User: A binder for this site has to satisfy very mixed chemistry. One target strand, Arg54 to Tyr57, alternates charged and aromatic side chains. The loops beside it offer Phe60, Tyr62 and Leu133 as greasy surface, Lys131 and Asp116 as opposite charges, and exposed backbone that wants hydrogen bonds. The target is a cupin type-2 domain-containing protein, and the starting binder is a 78-residue helical minibinder.
Target sequence: MTQPCETLYLREPCGGVPNNALPVLLYRQALPADADDAAVWFEQRFAQHQWPARWRYPVFTYTHFHTNTHEVLGIYAGEAQIQLGGEAGPVVTLRAGDAVLIPAGVGHKQIDASADFMAAGAYPEGLSPDKFLDEPAQLAQTRKNVAQVAKPSRDPLFGTEGGLVTLW
Starting binder, the first parent sequence: MYKLSVKDLRKSKYYKKMMKKVEKLFIDYLKNGGSEKEYEKIEKALEEFVEDIKKYYKEKGIDNPEEVVDFIFNYLNQ

Co-folded model of the target and the binder:
């Protein structure tokens, strides 16, 4: 049974975090049960859809966001609680096999994680992410930046057949 | 042969201490508008951390630091 892609709307700014009208997409257990190497599977899948993987790391333990690009994470080991949308935002649990698509401007922060928690991170067209903190004085500028980010034509997991193509 | 894993490194007090230092430098870098001067401090801290790991594990005869080094520098790619 194929699980649907979950949506999480974080439309309103939170402090200095602009957030986005576009939803966060949660792909629960996107990893096939027979994948030999979870990290490689996510990296190849993302690259296949024009989201070349850039790094393998956990998530930073402070609220941060990118204003020039969207981001997808493929969780390939362990588990973590990730706060989305800033300090007032919800906390979600991400486990190996899950992926998450984070729109530009949406804050994210690792609250707690297993020692083996790891993610592969990718950006549309190989964009190099900028980095911003929760700083209210910057909000007017970061909102302008986020508004200029293009919607990708392909979902990092589903390509042209679903995900952000239908939900953004 | 004994190999240092990223998982084992991440559990160590040494890693946690050094990455707290890097985190502070990175937060300062971001608060100062992303200056090249502050970025160089981060790079130097990571290079020093890598040098310390190489020396420590060479003295103990533990091989394969390359995976650990790659992990540490992935901090900058996000």
């Amino acid at each position: 049974m194929t699980q649907p892609c979950e949506t999480l709307y974080l439309r309103e700014p939170c402090g200095g975090v602009p957030n986005n009208a576009l939803p966060v997409l949660l792909y629960r257990q996107a990893l096939p049960a027979d994948a030999d190497d979870a990290a490689v599977w996510f990296e190849q899948r993302f690259a296949q859809h024009q989201w070349p993987a850039r790094w393998r790391y956990p998530v930073f333990t402070y609220t941060h966001f990118h204003t020039n690009t969207h981001e997808v994470l493929g969780i390939y080991a362990g588990e973590a609680q990730i706060q989305l949308g800033g300090e007032a935002g919800p906390v979600v649990t991400l486990r190996a096999g899950d992926a998450v698509l984070i729109p530009a401007g949406v804050g994210h922060k690792q609250i707690d994680a297993s020692a083996d928690f790891m993610a592969a991170g990718a950006y549309p067209e190989g964009l190099s992410p900028d980095k911003f903190l929760d700083e209210p004085a910057q909000l007017a500028q970061t909102r302008k930046n986020v508004a200029q980010v293009a919607k990708p034509s392909r979902d990092p997991l589903f390509g042209t057949e679903g995900g952000l193509v239908t939900l953004w | 042969m004994y190999k240092l894993s990223v998982k084992d490194l991440r559990k160590s007090k040494y890693y946690k201490k050094m990455m707290k230092k890097v985190e502070k430098l990175f937060i300062d870098y971001l608060k100062n508008g992303g200056s090249e001067k502050e970025y160089e401090k981060i790079e130097k801290a990571l290079e020093e951390f890598v040098e310390d790991i190489k020396k420590y594990y060479k003295e103990k005869g533990i091989d394969n630091p390359e995976e650990v080094v790659d992990f540490i520098f992935n901090y900058l790619n996000q």
How far can the answers be trusted?

Reply: Structures and effects alike are computed by a prediction model; no experiment has confirmed them. Whether any of these designs really binds is unknown.

User: Take the first candidate: Met19 to Phe, Ile27 to Thr, Lys31 to Glu and Tyr75 to Ser. Is binding impaired by these substitutions?

Reply: Yes, severely, by prediction, so the parent sequence stays. In the parent, binder Ile27 packs against the target's Tyr62 and Leu133, Lys31 against Leu133, and Tyr75 against Tyr57 and Phe60 with a hydrogen bond to Tyr62. Met19 only grazes Tyr57. The variant has no reliable predicted placement, so its new contacts can't be read. Losing greasy and aromatic surface at 27 and 75 may contribute, but the four changes can't be separated.

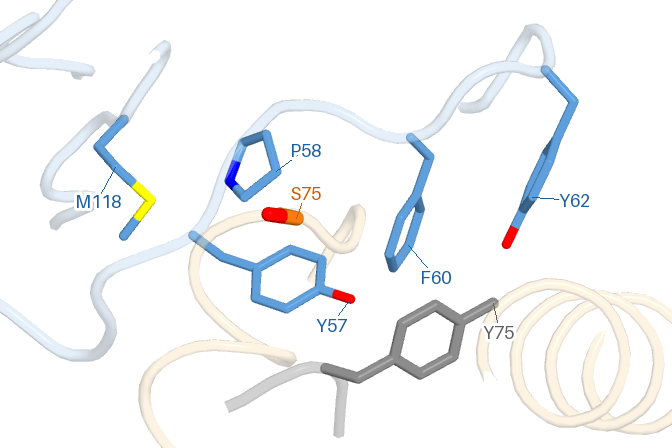
Tyr75 to Ser, laid onto the parent's pose, with the old side chain gray, the new one orange and target residues Tyr57, Pro58, Phe60, Tyr62 and Met118 blue. Throughout, dashed lines are the polar contacts of just the one model drawn; the text follows the consensus of the predictions, so the two can differ.

User: Judge the variant with Arg10 to His in helix 1 and Asn77 to Lys near the end of helix 4: does binding to the target drop?

Reply: No, it is predicted to hold steady, and the parent sequence is kept. Arg10 packs on target Pro58 and its side chain hydrogen-bonds to the backbone of Ala115 and Phe117. His10 keeps all of that and adds packing on Asp116 and Met118. Lys77 keeps the packing on Trp55 and the bond from its own backbone to Arg54. Both replacements are polar enough to preserve the existing contacts, which probably explains the small effect.

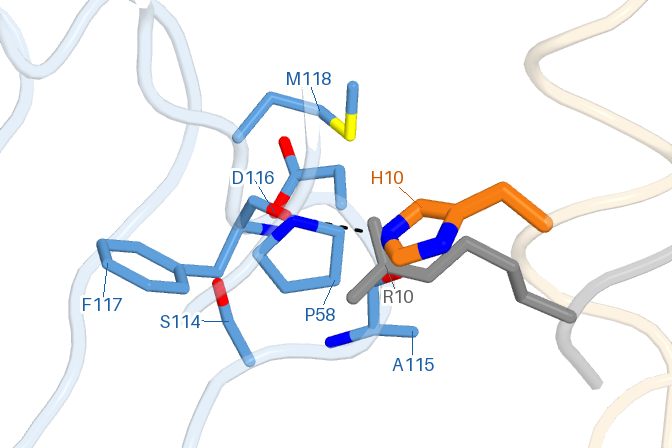
Arg10 to His beside target residues Pro58, Ser114, Ala115, Asp116, Phe117 and Met118.

User: Next, Lys7 to Arg, Tyr15 to Ala, Phe26 to Tyr and Phe71 to Met. Does this set leave binding unchanged?

Reply: No, predicted binding goes down, and the parent sequence remains. Arg7 still packs on target Asp116, and Tyr26 keeps Lys131 while adding Phe60. But Ala15 loses the hydrogen bond Tyr15 made to Tyr57, and Met71 merely brushes Tyr57, where Phe71 packed on Tyr57, Pro58 and Met118. The likeliest cause is lost contact at 15, 71 or both.

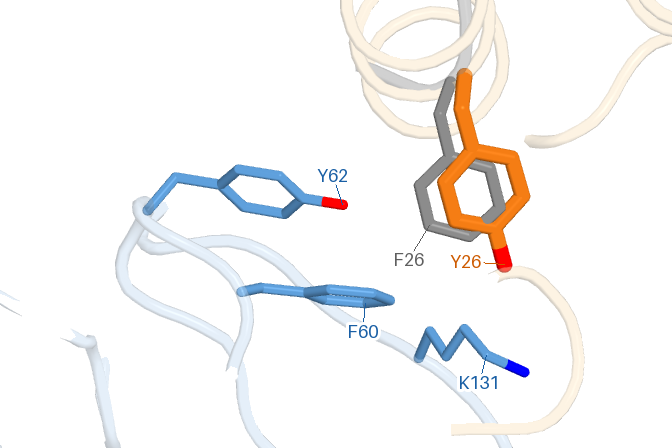
Phe26 to Tyr beside target residues Phe60, Tyr62 and Lys131.

User: Is binding impaired by Phe73 to Tyr together with Asn77 to Leu, both in helix 4?

Reply: Not at all; it is predicted to be enhanced, and both substitutions carry forward into the parent sequence. Residue 73 has no steady target contact before or after. Leu77 keeps its backbone hydrogen bond to Arg54 and packs on both Arg54 and Trp55, where Asn77 packed on Trp55 alone. A greasier side chain probably suits that surface better, though Tyr73 can't be excluded as a contributor.

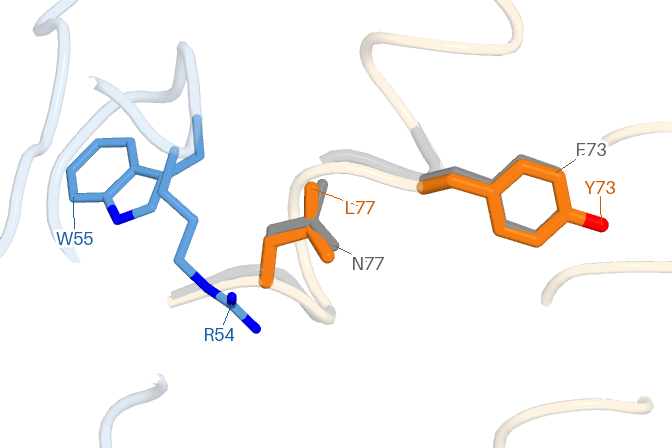
Asn77 to Leu and Phe73 to Tyr, with target residues Arg54 and Trp55.

User: Judge the candidate that adds Met1 to Gly, Val50 to Ala, Phe71 to His and Asn74 to Gln: does binding to the target drop?

Reply: No, predicted binding climbs, and all four substitutions join the parent sequence. Positions 1 and 50 don't touch the target. His71 keeps Tyr57 and Met118 but gives up Pro58. Gln74 retains its side-chain hydrogen bond to the backbone of Arg56 and its packing on Arg56 and Tyr57, losing Trp55. Elsewhere, Glu23 gains a hydrogen bond to Thr61 and Phe26 gains packing on Phe60, while Tyr15 loses its bond to Tyr57. Those gains may outweigh the losses, but no single change can claim the credit.

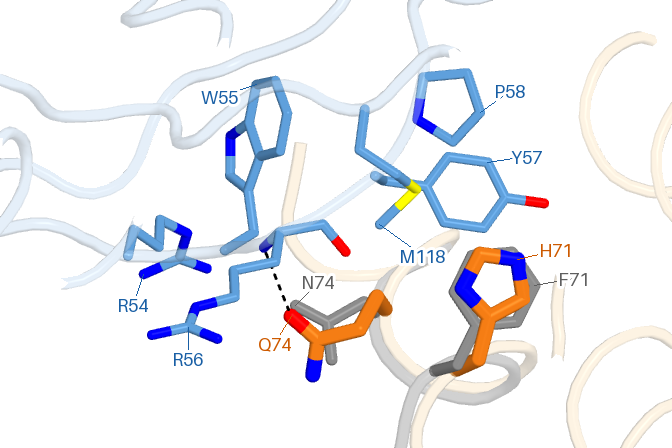
Asn74 to Gln and Phe71 to His, with target residues Arg54, Trp55, Arg56, Tyr57, Pro58 and Met118.

User: Does changing Tyr75 to His and Gln78 to Asn leave binding unchanged?

Reply: No, predicted binding goes down, and by a wide margin; the parent sequence stands. Tyr75 packs on target Tyr57 and Phe60 and hydrogen-bonds to Tyr62. Gln78 packs on Trp55, Tyr57 and Phe60, its side chain bonds to the backbone of Pro58, and its own backbone bonds to Lys131. No trustworthy pose is predicted for the variant. Both new side chains are smaller, so they may fill this patch less well.

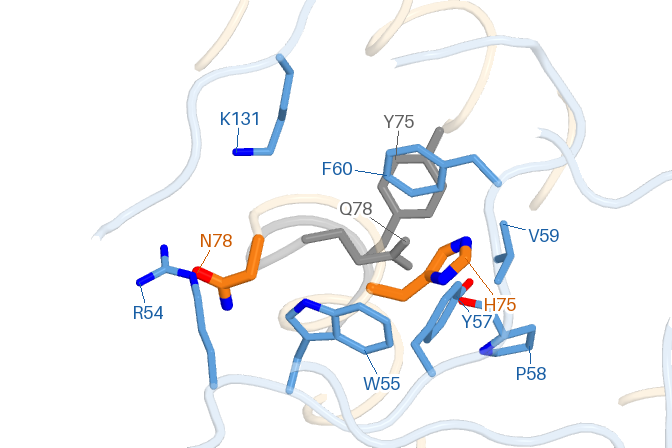
Gln78 to Asn and Tyr75 to His, laid onto the parent's pose, with target residues Arg54, Trp55, Tyr57, Pro58, Val59, Phe60 and Lys131.

User: Is binding impaired by Glu23 to Ala, Lys31 to Val, Tyr75 to Trp and Gln78 to His?

Reply: Yes, severely, according to the prediction, and the parent sequence is retained. Glu23 packs on target Tyr62 and hydrogen-bonds to Thr61; Lys31 packs on Leu133; Tyr75 and Gln78 hold the contacts just described. Again the variant can't be placed with confidence. Ala23 cannot make a side-chain hydrogen bond, which may hurt, but the contacts don't show which substitution matters most.

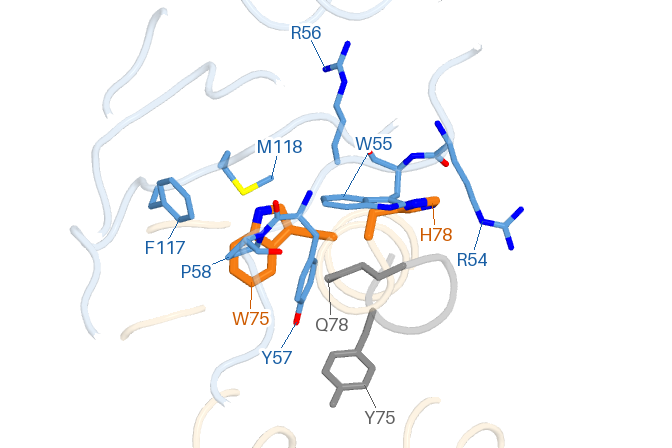
Gln78 to His and Tyr75 to Trp, laid onto the parent's pose, with target residues Arg54, Trp55, Arg56, Tyr57, Pro58, Phe117 and Met118.

User: Judge the variant with Pro65 to Leu and Leu76 to Pro, both in helix 4: does binding to the target drop?

Reply: No, it is predicted to climb, and both substitutions enter the parent sequence. Residue 65 touches nothing on the target, and residue 76 only skims Lys131 before and after. Tyr15 regains its hydrogen bond to Tyr57, and Gln78 adds one to the backbone of Phe60 while losing its packing on Tyr57. The direct contacts of the changed residues don't explain the gain.

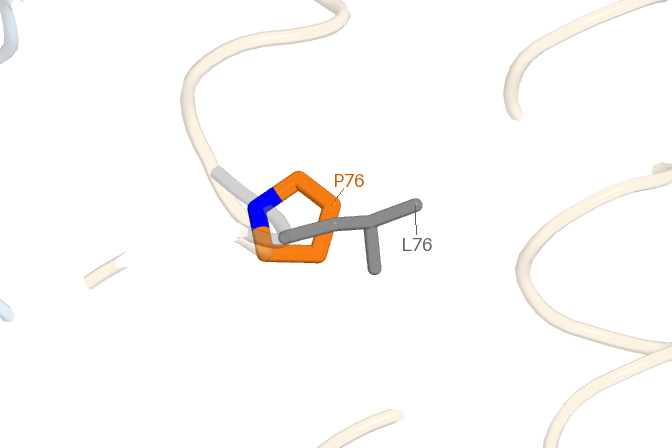
Leu76 to Pro, with no target residue close enough to be drawn.

User: Does the pair Phe49 to Ala, in helix 3, and Asp63 to Ser, in a loop, leave binding unchanged?

Reply: Yes, essentially unchanged by prediction, and the parent sequence is kept. Neither position has a steady target contact with the old or the new side chain, which fits the flat result.

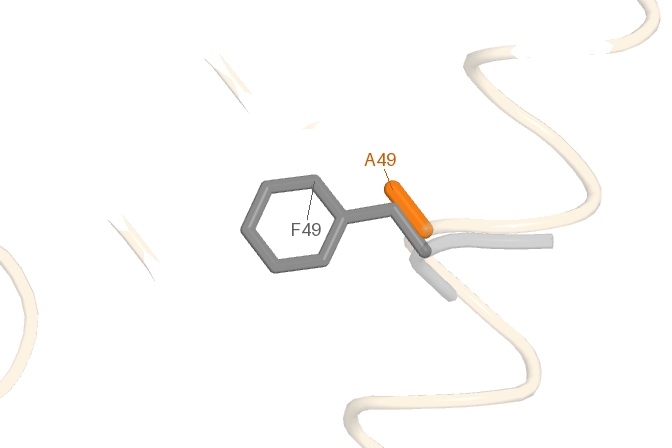
Phe49 to Ala, with no target residue close enough to be drawn.

User: Is binding impaired by Leu4 to Ile and Arg10 to Met?

Reply: Yes, it is predicted to be impaired, so the parent sequence stays. Residue 4 doesn't touch the target. Met10 packs on Pro58 and Met118 but loses Arg10's side-chain hydrogen bonds to the backbone of Ala115 and Phe117. Packing by Lys7 on Ala115 and Gln74 on Arg56 also disappears. Methionine's side chain can't replace those hydrogen bonds, a probable reason for the decline.

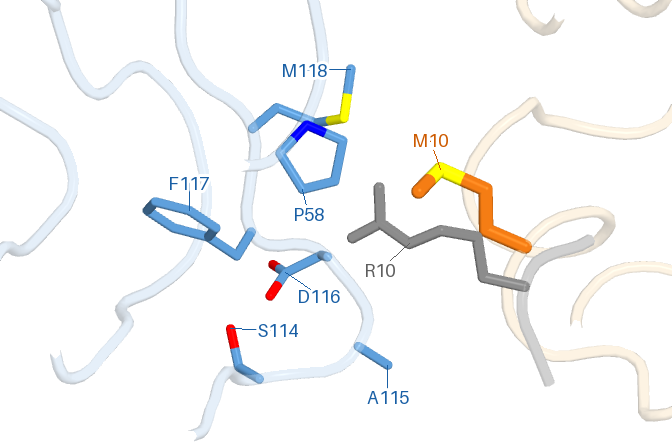
Arg10 to Met beside target residues Pro58, Ser114, Ala115, Asp116, Phe117 and Met118.

User: Judge the candidate with Lys7 to Ile, Phe26 to Leu, His71 to Ile and Tyr75 to Leu: does binding to the target drop?

Reply: Yes, predicted binding drops a long way, and the parent sequence is unchanged. Ile7 keeps Asp116 but not Ala115; Leu26 keeps Phe60 but not Lys131; Ile71 loses Tyr57 and Met118 entirely; Leu75 keeps only Tyr57. Gln74's packing and Lys11's contact with Ala115 vanish too, despite new packing by Arg10 and Met19. Replacing three aromatic side chains with aliphatic ones probably costs contact across the patch.

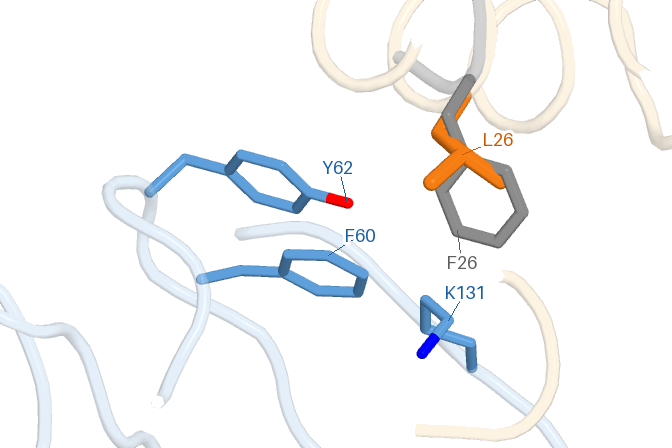
Phe26 to Leu beside target residues Phe60, Tyr62 and Lys131.

User: Does Lys7 to Ile with Gln78 to Phe leave binding unchanged?

Reply: No, predicted binding goes down sharply, and the parent sequence holds. Lys7 packs on target Ala115 and Asp116. Gln78 packs on Trp55 and Phe60, and its side chain bonds to the backbone of Pro58 and Phe60. The variant has no dependable pose. Phenylalanine can't supply those side-chain hydrogen bonds, and isoleucine removes a positive charge near Asp116; either could matter.

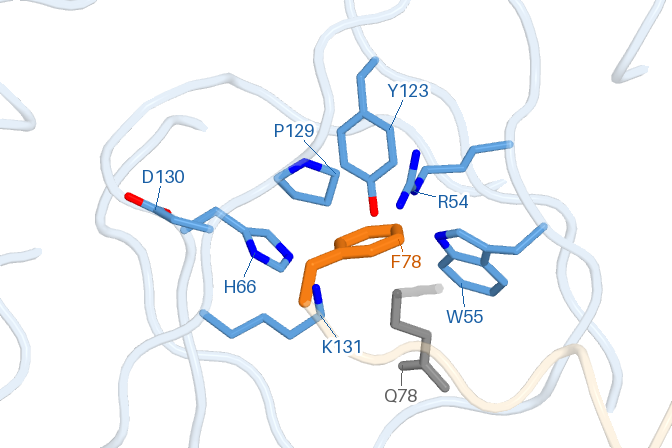
Gln78 to Phe, laid onto the parent's pose, with target residues Arg54, Trp55, His66, Tyr123, Pro129, Asp130 and Lys131.

User: Is binding impaired by Arg10 to Tyr and Phe26 to Leu?

Reply: Yes, heavily, by prediction, and the parent sequence remains. Tyr10 packs on Pro58 and Met118, but the hydrogen bonds to the backbone of Ala115 and Phe117 are gone. Leu26 still packs on Phe60 and Lys131, while Gln74 loses Arg56. The lost hydrogen bonds are the clearest candidate cause, though Leu26 could contribute.

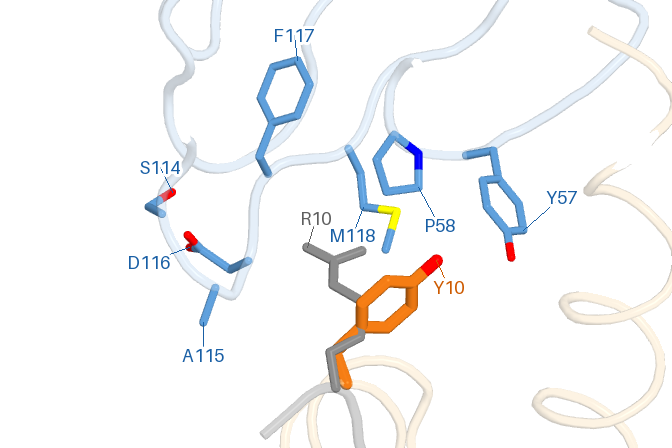
Arg10 to Tyr beside target residues Tyr57, Pro58, Ser114, Ala115, Asp116, Phe117 and Met118.

User: Judge the variant with Met18 to Glu, Lys31 to Arg, Asp70 to Asn and His71 to Tyr: does binding to the target drop?

Reply: No, it is predicted to hold steady, and the parent sequence is kept. Residues 18 and 70 make no steady target contact. Arg31 still packs on Leu133 and gains a salt bridge with Glu135. Tyr71 keeps Tyr57 and Met118 and adds Pro58. Keeping the positive charge at 31 and an aromatic ring at 71 probably preserves the interface, but the extra contacts bring no predicted gain.

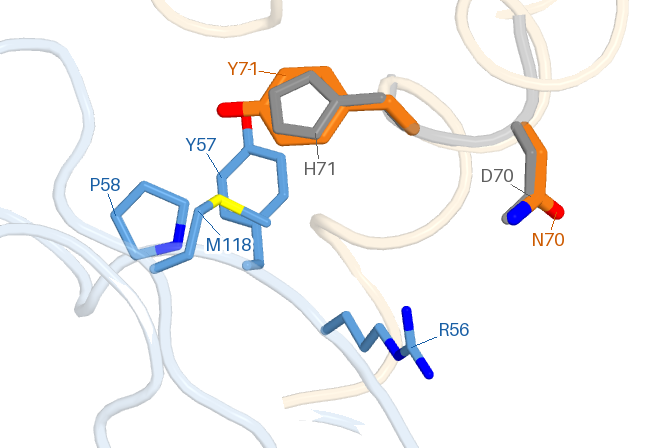
His71 to Tyr and Asp70 to Asn, with target residues Arg56, Tyr57, Pro58 and Met118.

User: Does Leu30 to Arg with Tyr75 to Met leave binding unchanged?

Reply: No, predicted binding goes down, and steeply; the parent sequence stands. Leu30 packs on target Lys131 and Leu133, and Tyr75 has its usual contacts with Tyr57, Phe60 and Tyr62. No confident placement emerges for the variant. Arg30 would put a positive charge near Lys131, a plausible problem, while Met75 can't offer tyrosine's hydroxyl group.

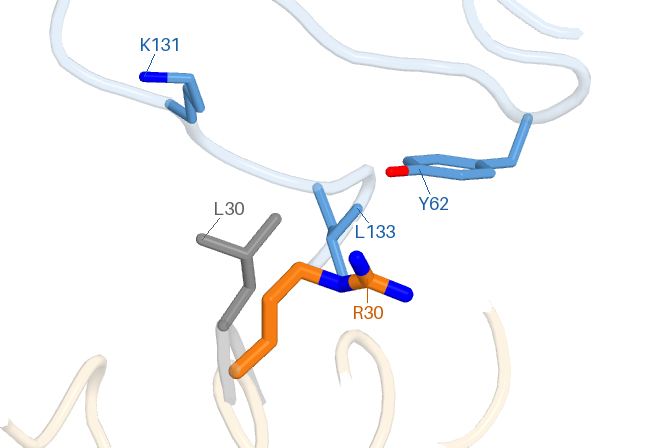
Leu30 to Arg, laid onto the parent's pose, with target residues Tyr62, Lys131 and Leu133.

User: Which sequence is the overall best?

Reply: The best is the parent sequence that took in Pro65 to Leu and Leu76 to Pro, on top of the six substitutions carried forward earlier. It is predicted to bind far better than the starting design.
Final binder: GYKLSVKDLRKSKYYKKMMKKVEKLFIDYLKNGGSEKEYEKIEKALEEFAEDIKKYYKEKGIDNLEEVVDHIYQYPLQ

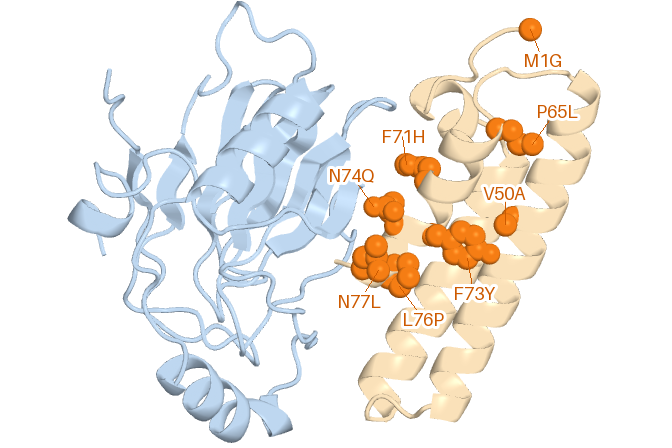
The whole final complex, target pale blue and binder pale orange, with side chains that differ from the start as orange spheres.

User: What, then, does this target want from a binder?

Reply: The predictions favor a polar residue at 10 that hydrogen-bonds to the backbone of target Ala115 and Phe117: arginine or histidine serves, while methionine and tyrosine accompany losses. They favor keeping Tyr75 and Gln78, since every candidate that changes either falls far behind, though always alongside other substitutions. At 71, aromatic rings (Phe, His, Tyr) keep contact with Tyr57 and Met118; methionine and isoleucine largely or wholly lose it. At 77, leucine looks best against Arg54 and Trp55, and lysine is tolerated. Glutamine at 74 works well against Arg56 and Tyr57.

In helix 2, the safer choices are greasy residues at 27 and 30 facing Tyr62, Lys131 and Leu133, phenylalanine at 26, and a positive charge at 31 near Glu135. Keeping Lys7 near Asp116, Tyr15 near Tyr57 and Glu23 near Thr61 is also prudent. The evidence for these helix 1 and 2 positions comes from combined substitutions, so it is suggestive only. Avoid trading side-chain hydrogen bonds for grease at 10 or 78, or adding positive charge at 30. Positions away from the target, such as 49 and 63, appear more forgiving.